The target is dihydrofolate reductase from Candidatus Legionella polyplacis.

Target sequence: MIAVVDKRGALGKNNSLLCYLPDDLKIFKRVTMGLPVIMGRNTFISIGEKPLVGRLNLVLSNRNFNFYKSKYEKNNVKILSSLEDTLNVVKDYKESVVIGGAMVYRKFFPFVSKIYLTVIHNIFKADVYFPKFNINNWKISRKILKLKDDFNPFDFTFYCYVKR

Starting nanobody sequence: QVQLQESGGGLEQPGGSLRLSCATSGVTLNNYAIGWYRQAPGKQRELVATFLGNDITNYADFVEGRFTISRDNAKNTVYLQMNGLRPEDTAVYYCHAANIRTYAAAEIQYWGQGTQVTVSS

Structure prediction before any mutation:
Amino acid sequence: MIAVVDKRGALGKNNSLLCYLPDDLKIFKRVTMGLPVIMGRNTFISIGEKPLVGRLNLVLSNRNFNFYKSKYEKNNVKILSSLEDTLNVVKDYKESVVIGGAMVYRKFFPFVSKIYLTVIHNIFKADVYFPKFNINNWKISRKILKLKDDFNPFDFTFYCYVKR
Amino acid sequence: QVQLQESGGGLEQPGGSLRLSCATSGVTLNNYAIGWYRQAPGKQRELVATFLGNDITNYADFVEGRFTISRDNAKNTVYLQMNGLRPEDTAVYYCHAANIRTYAAAEIQYWGQGTQVTVSS
């Protein structure tokens, strides 16, 4: 599972990220490249209904499933209607990454063993939050502090949490 | 198709003013981190000013209050008002937009062709 949040675990506001952090986006691409990525329909719409290059795109859609499957399913895009169907597809892979949105994070949280979490060193106005989790059940295997610069307007810390 | 077209560059004297415009098509401004970068000859491209989303703005330290970013959502246009121009402000100024709707979408970025600003020394 990979996400970017503020100090309070906020994901976004008004169907957008809290801010633009190009160095964090390089981490997203590096972590996800070559892996199956699991996303909701709204996330797939946000990327123009075109797959992320170099990755198998698993798109959850329960509303209008048959229409969505017939229109978008292709070699690197698979349309799935349920959590169980998605778990059955990804069991054949060594690793897969949940990339959002908020409902997909909540549905898959019980099944993840690793969380890549970027924490922005700021508090934003927000209306959508990442699932709360007990940090004592997780081990930090990686922690990288990035200071703000000419391109990145806030300090942020990248964490890799592994389930104990 | 997203397109960004800059205008309003030119030659100016020190202490002078210019207003740059970035006309956008194919974007909803509220869903993009959009603003201005510049590149002087032999230097790396650097941030000048951007909207980060949710009306939050960011200015590079060298701006020192001299430049103001603004937008007109009805015209799909972003502006950079440049006052107190200095010779070191001489550069090509680029409009930049990044899609910030989702974490996945933010790999989608666009650059304009640039507009030259020259401040005589």

Every structure and binding effect we discuss is computed, not measured.

Our first mutant puts Asn54→Asp and Ala98→Ser into the binder, where Asn54 in CDR2 touches target Lys13 and Ala98 in CDR3 touches target Tyr20. Versus the starting design, our incumbent, it is predicted to bind worse. Ser98 keeps its contact, but Asp54 leaves Lys13 and binder Leu52 loses target Pro153, so the trouble may lie in CDR2.

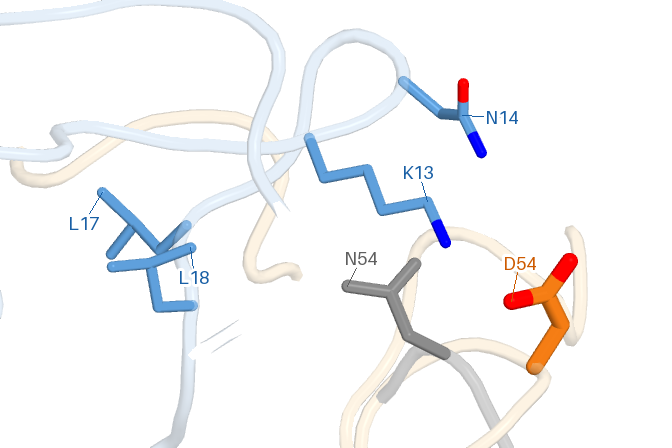
Asn54→Asp near target Lys13 and Asn14, with the old side chain gray, the new one orange and target residues blue. Only one of the repeated predictions is pictured each time, with dashes for its possible hydrogen bonds; some don't hold up in repeat predictions, and the text doesn't count them.

Next come Leu52→Phe and Tyr103→Gly. Binder Leu52 rests on target Pro153, while Tyr103, in CDR3, nestles among target Ile2, Ala3, Val4, Leu25 and Phe28 and hydrogen-bonds to Asp24. In simulations, this mutant is predicted to bind far less favorably than the incumbent. No reliable pose emerges; plausibly, glycine leaves that pocket empty.

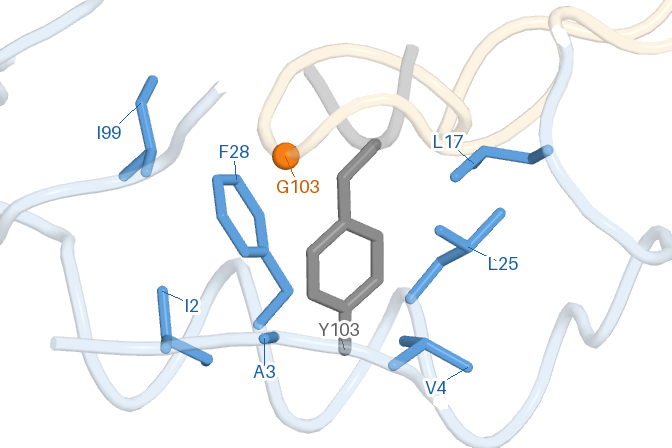
Tyr103→Gly among target Ile2, Val4 and Phe28.

Now take Tyr103→Met in the same pocket, with Ala104→Leu, where alanine touches the target's Leu52. This mutant is expected to fall far short of the incumbent. Its placement is uncertain, but methionine has neither tyrosine's ring nor its hydroxyl, and leucine may add crowding.

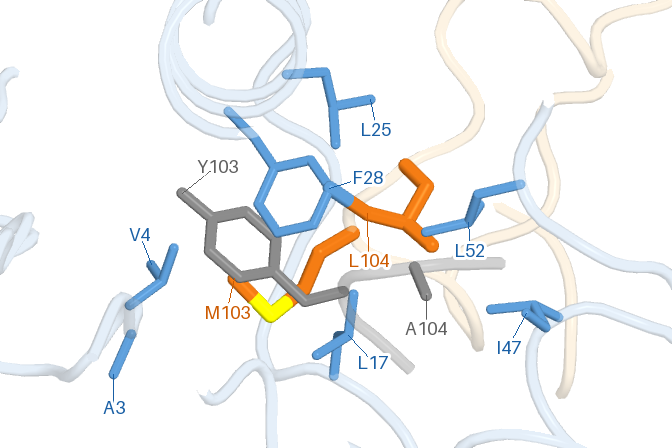
Tyr103→Met and Ala104→Leu near target Phe28, Ile47 and Leu52.

At those same two sites, we have Tyr103→Ile and Ala104→Val. Put simply, the binder is predicted to stick far less tightly. Again there are no trustworthy contacts to read, though two branched aliphatic residues probably fit poorly where a flat ring and a methyl group sit.

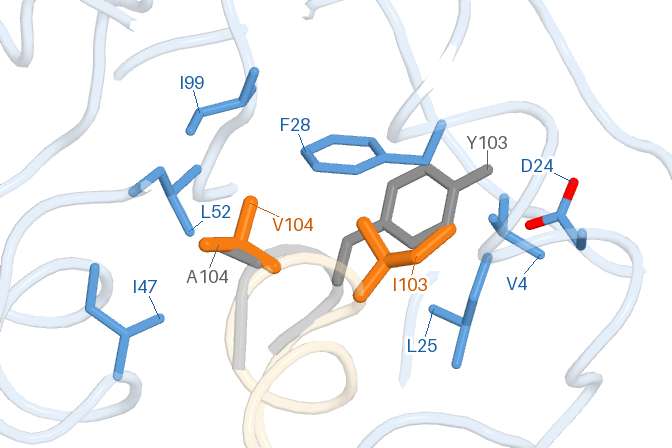
Tyr103→Ile and Ala104→Val near target Asp24, Phe28 and Leu52.

Staying in CDR3, consider Arg101→Ile and Glu107→Asp. Arg101 leans on target Ser46; Glu107 touches target Phe28 and forms a salt bridge with Arg55. The computed verdict is greatly reduced binding. The shorter aspartate might miss Arg55, but without a dependable structure that is a guess.

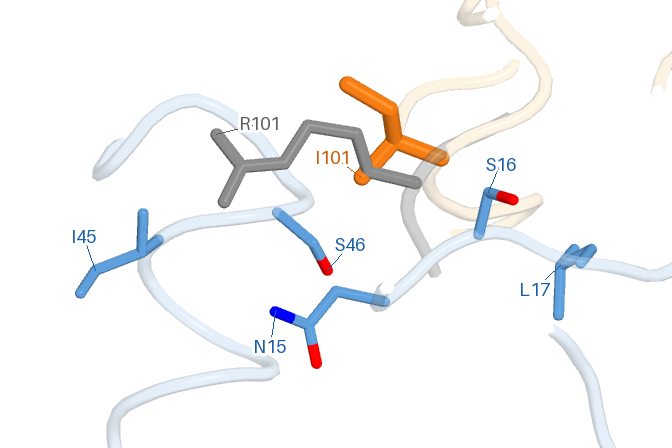
Arg101→Ile near target Asn15, Ser16 and Ser46.

Leu52→Pro and Arg101→Gln alter the binder residues touching target Pro153 and Ser46, respectively. With these, the modelled binder grips better, and it becomes the incumbent. Both contacts survive, and Pro52 adds a backbone hydrogen bond with target Tyr20. Proline may hold CDR2 in a helpful shape, though we cannot separate its effect from glutamine's.

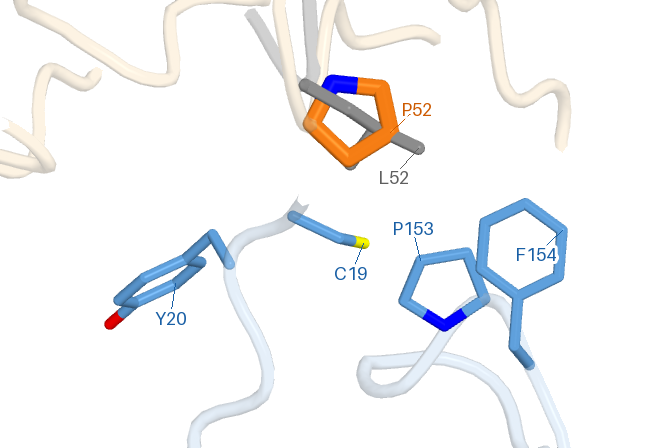
Leu52→Pro beside target Cys19, Tyr20 and Pro153.

Onto that go Thr102→Asn and Ala106→Met, both in CDR3. Thr102 touches target Thr43 and hydrogen-bonds to Ser46, while Ala106 meets target Leu25. Versus the incumbent, the mutant is predicted to bind better, and we keep both mutations. Asn102 preserves the hydrogen bond, and Met106 spans target Leu17, Tyr20 and Leu25, probably covering a greasy patch that alanine cannot. Binder Glu107 also gains target Lys29, while binder Ala105 eases off Ser46.

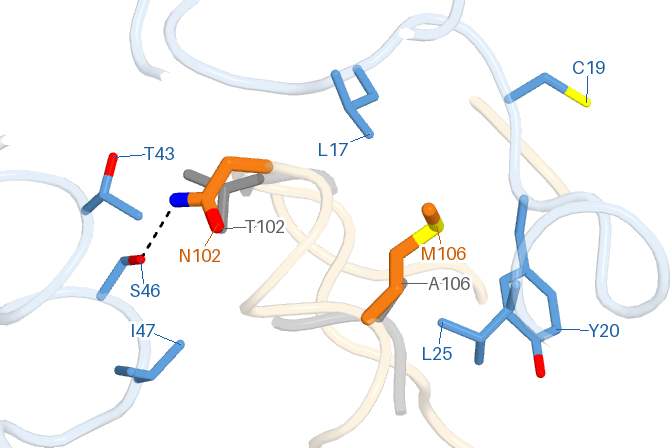
Thr102→Asn and Ala106→Met with target Leu17, Tyr20, Leu25 and Ser46.

Now we try Ala105→Ser and Glu107→Asp. Ala105 only grazes target Ser46 and Ile47; Glu107 touches target Lys29 and pairs with Arg55. In simulations, this mutant is predicted to bind less favorably than the incumbent. Ser105 finds no lasting partner, and Asp107 trades Arg55 for a salt bridge with Lys29, suggesting that glutamate's reach matters. A contact between binder Pro52 and target Cys19 also disappears.

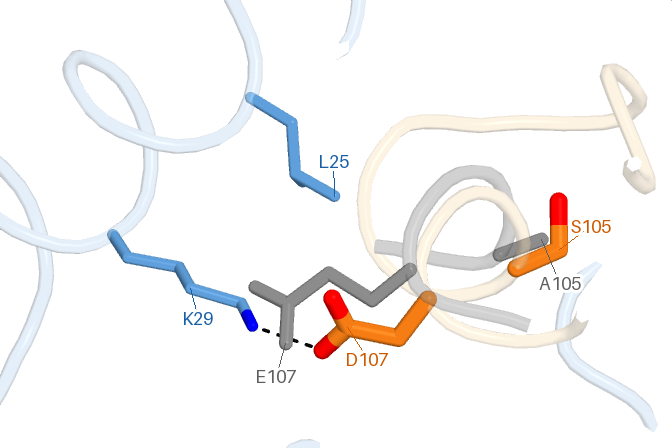
Glu107→Asp and Ala105→Ser near target Leu25 and Lys29, with the old binder laid onto the new pose.

What about Gln101→Thr with Tyr103→Phe? Gln101 lies against target Ser46, and Tyr103 hydrogen-bonds to target Asp24. The mutant is expected to fall short of the incumbent. Thr101 still meets Ser46 and Phe103 still fills the pocket, but the Asp24 bond goes, as does the contact with target Cys19. That acid likely needs a polar partner in its greasy surroundings.

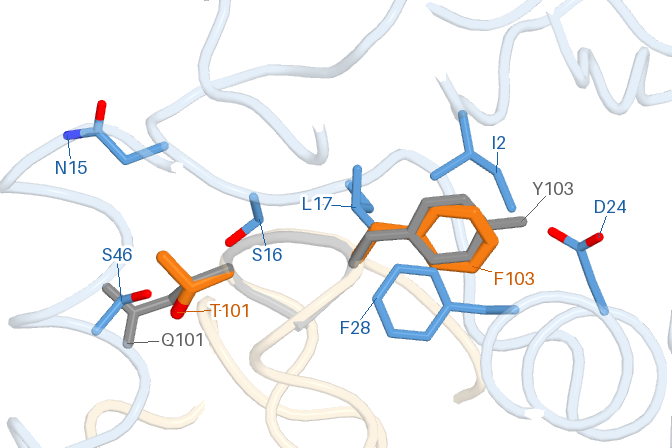
Tyr103→Phe and Gln101→Thr with target Asp24, Phe28 and Ser46.

Tyr59→Phe changes a CDR2 residue with no regular target contact, and Ala104→Leu changes one touching target Leu52. Put simply, the modelled binder sticks less tightly. Leu104 reaches further, adding target Phe28, Ile47 and Ile99, while the Cys19 contact is lost. The contacts do not clearly explain this result.

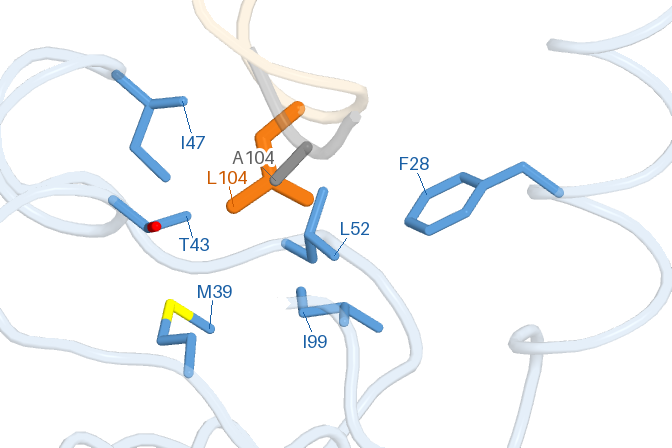
Ala104→Leu among target Phe28, Ile47, Leu52 and Ile99.

Next we pair Ala98→Ser, against target Tyr20, with Ala105→Ser, at the fringe of target Ser46 and Ile47. The computed verdict is improved binding, giving us a new incumbent. Ser98 holds Tyr20, Ser105 settles against Ser46 as binder Gln101 eases away, and binder Asn31 gains a hydrogen bond to the backbone of target Asn14. Small polar residues may suit these spots. Each serine has appeared in a losing pair, so partner mutations or background evidently matter.

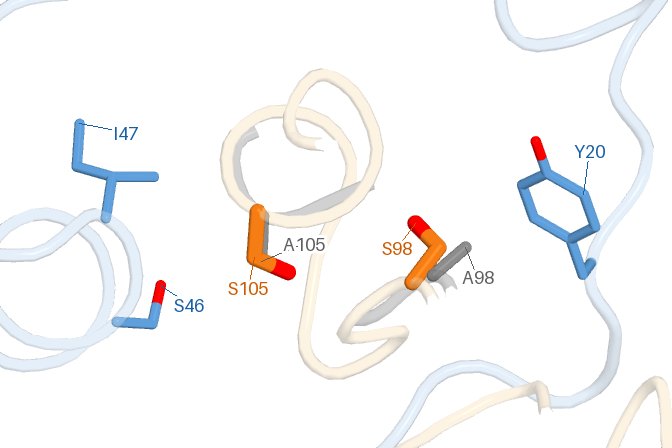
Ala105→Ser and Ala98→Ser with target Tyr20, Ser46 and Ile47.

Consider Asn54→Arg and Asn102→Asp. Asn54 now just brushes target Lys13, while Asn102 touches target Thr43 and hydrogen-bonds to Ser46. Versus the incumbent, predicted binding is worse. Arg54 only skims the surface, and although Asp102 bonds to both Thr43 and Ser46, the contacts with target Asn14 and Cys19 go. Partly burying a charge may cost more than the added bond repays.

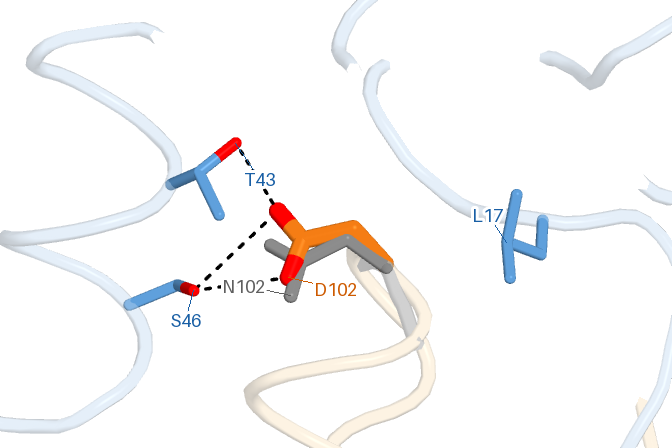
Asn102→Asp beside target Leu17, Thr43 and Ser46.

Then come Asn30→Leu, where CDR1 grazes target Ser16, and Tyr103→Trp, in the pocket by target Asp24. In simulations, this mutant's computed binding is far less favorable than the incumbent's. Leu30 remains peripheral, and Trp103 loses target Ile2, Ala3 and Asp24. Contacts shift as far away as the binder's framework, suggesting that the larger ring cannot seat deeply and displaces the binder.

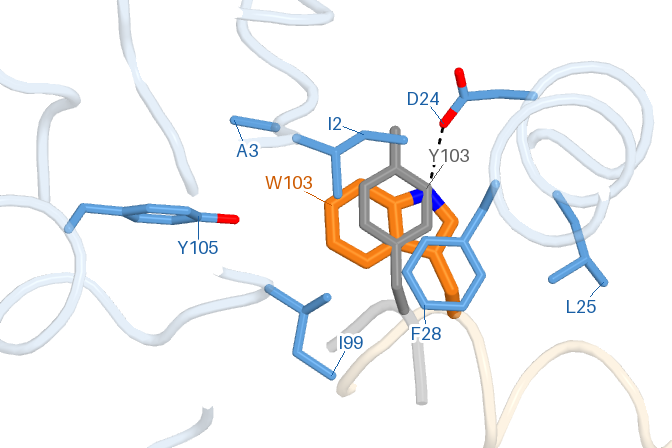
Tyr103→Trp among target Ile2, Asp24, Leu25 and Phe28.

Now Ile56→Thr accompanies Asn102→Asp. Ile56, in CDR2, lies against target Phe124 and Phe154, and Asn102 against target Thr43 and Ser46. The mutant is expected to fall short of the incumbent. Asp102 again makes its hydrogen bonds, but Thr56 loses both aromatic partners, probably being too small and polar for them. Either mutation could be responsible.

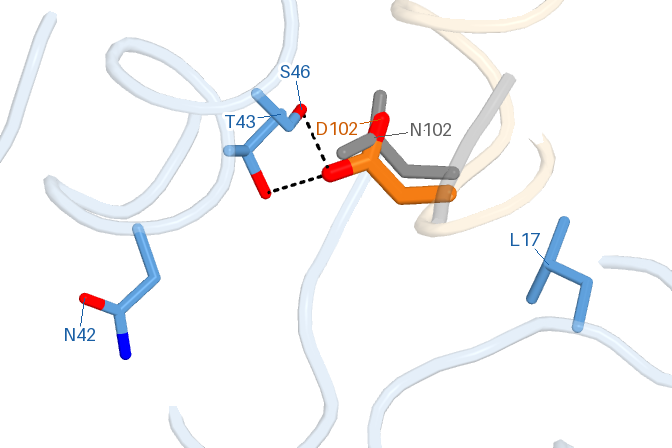
Asn102→Asp near target Asn42, Thr43 and Ser46.

Gln101→Arg and Asn102→Thr restore two starting residues. Gln101 lightly touches the target loop around Ser16, and Asn102 bonds to target Ser46. Put simply, the binder is predicted to stick far less tightly. Arg101 bonds to the backbone of target Asn15, but Thr102 loses the Ser46 bond, and contacts with target Asn14, Cys19 and Phe151 vanish. The pair seems to unsettle the wider interface.

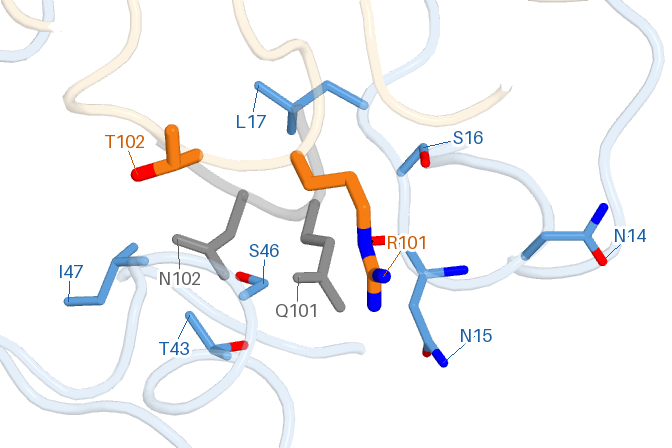
Gln101→Arg and Asn102→Thr with target Asn15, Thr43 and Ser46.

Take Asn54→Asp, at the edge of target Lys13, with Ile100→Phe. Ile100, in CDR3, touches target Ser16 and Tyr20 and shares a backbone hydrogen bond with Leu17. The computed verdict is reduced binding. Asp54 has no stable contact. Phe100 keeps the backbone bond but leaves Tyr20 for target Leu17, Leu18 and Cys19, so its bulk may shift the fit along this loop.

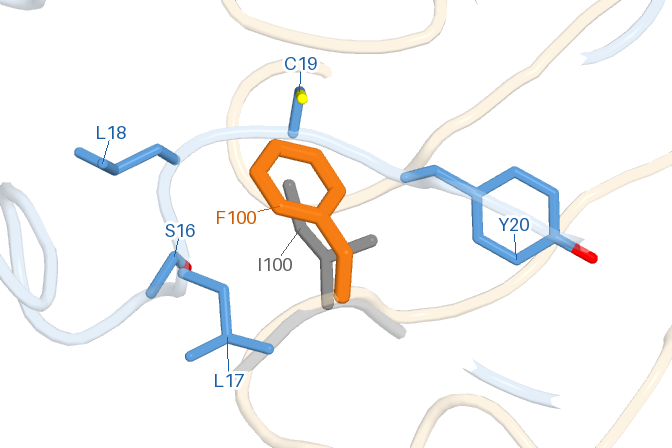
Ile100→Phe along the target loop from Ser16 to Tyr20.

Ile56→Leu and Tyr103→Lys change the residues facing target Phe124 and Phe154 and the Asp24 pocket, respectively. With these, the modelled binder grips worse. Leu56 keeps both partners, and Lys103 forms a salt bridge with Asp24 but loses target Ile2. Pairing charges apparently cannot replace a ring that fills the space.

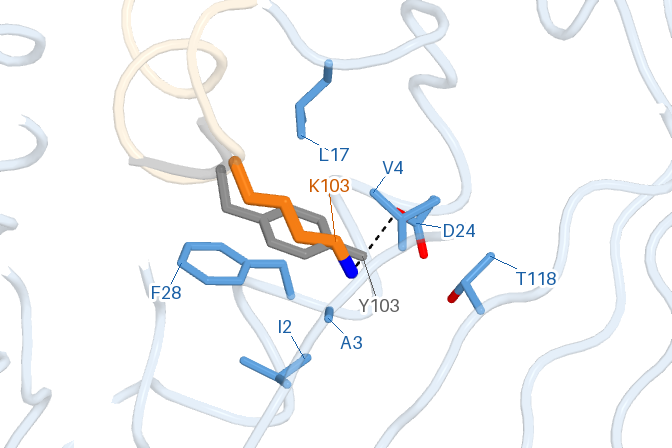
Tyr103→Lys among target Val4, Asp24 and Phe28.

We turn to Gln101→Glu and Ser105→His. Gln101 skims target Asn15, Ser16, Leu17 and Ser46, and Ser105 sits against Ser46. Versus the incumbent, this mutant is predicted to bind far worse. No credible pose appears, so the new charge and histidine's bulk are only suspects.

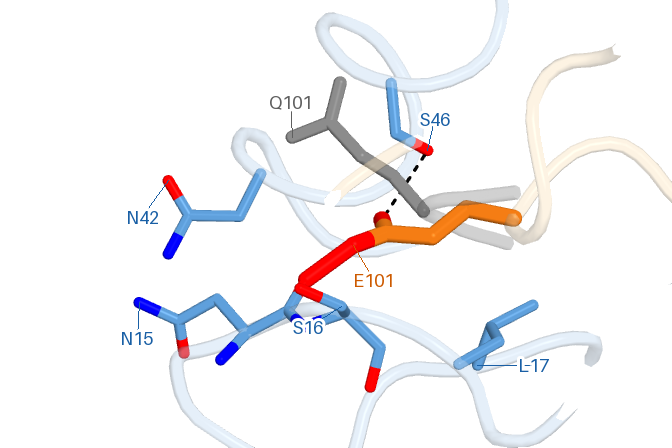
Gln101→Glu near target Asn15, Ser16 and Ser46.

The best design therefore carries Leu52→Pro, Ala98→Ser, Arg101→Gln, Thr102→Asn, Ala105→Ser and Ala106→Met. It is predicted to bind far better than the start, with a confidently modelled interface.

Final sequence: QVQLQESGGGLEQPGGSLRLSCATSGVTLNNYAIGWYRQAPGKQRELVATFPGNDITNYADFVEGRFTISRDNAKNTVYLQMNGLRPEDTAVYYCHASNIQNYASMEIQYWGQGTQVTVSS

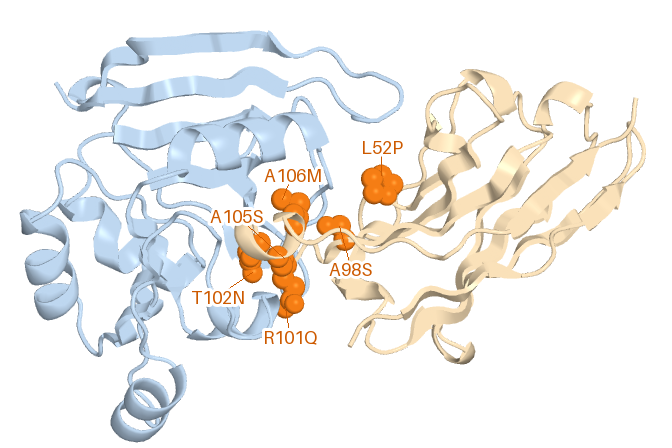
The final complex, with the target pale blue, the binder pale orange and the mutated side chains as orange spheres.

So what does this target want? The predictions favor tyrosine at binder position 103, its ring filling a hydrophobic pocket and its hydroxyl meeting target Asp24; every mutant replacing it fares worse. Around it, they favor isoleucine at 100, a small alanine at 104, a long hydrophobic methionine at 106 and a glutamate at 107 that reaches target Arg55. Near target Ser46 they favor neutral polar residues, the binder's Gln101, Asn102 and Ser105. Binder Pro52 and Ser98 engage target Tyr20, and hydrophobic Ile56 covers target Phe124 and Phe154.

Because the mutations come in pairs, these individual preferences remain inferences. With that caution, the predictions argue against acids at binder positions 101 and 102, either charge at 54, extra bulk at 100, 104 and 105, and a shorter acid at 107, even when such changes add contacts.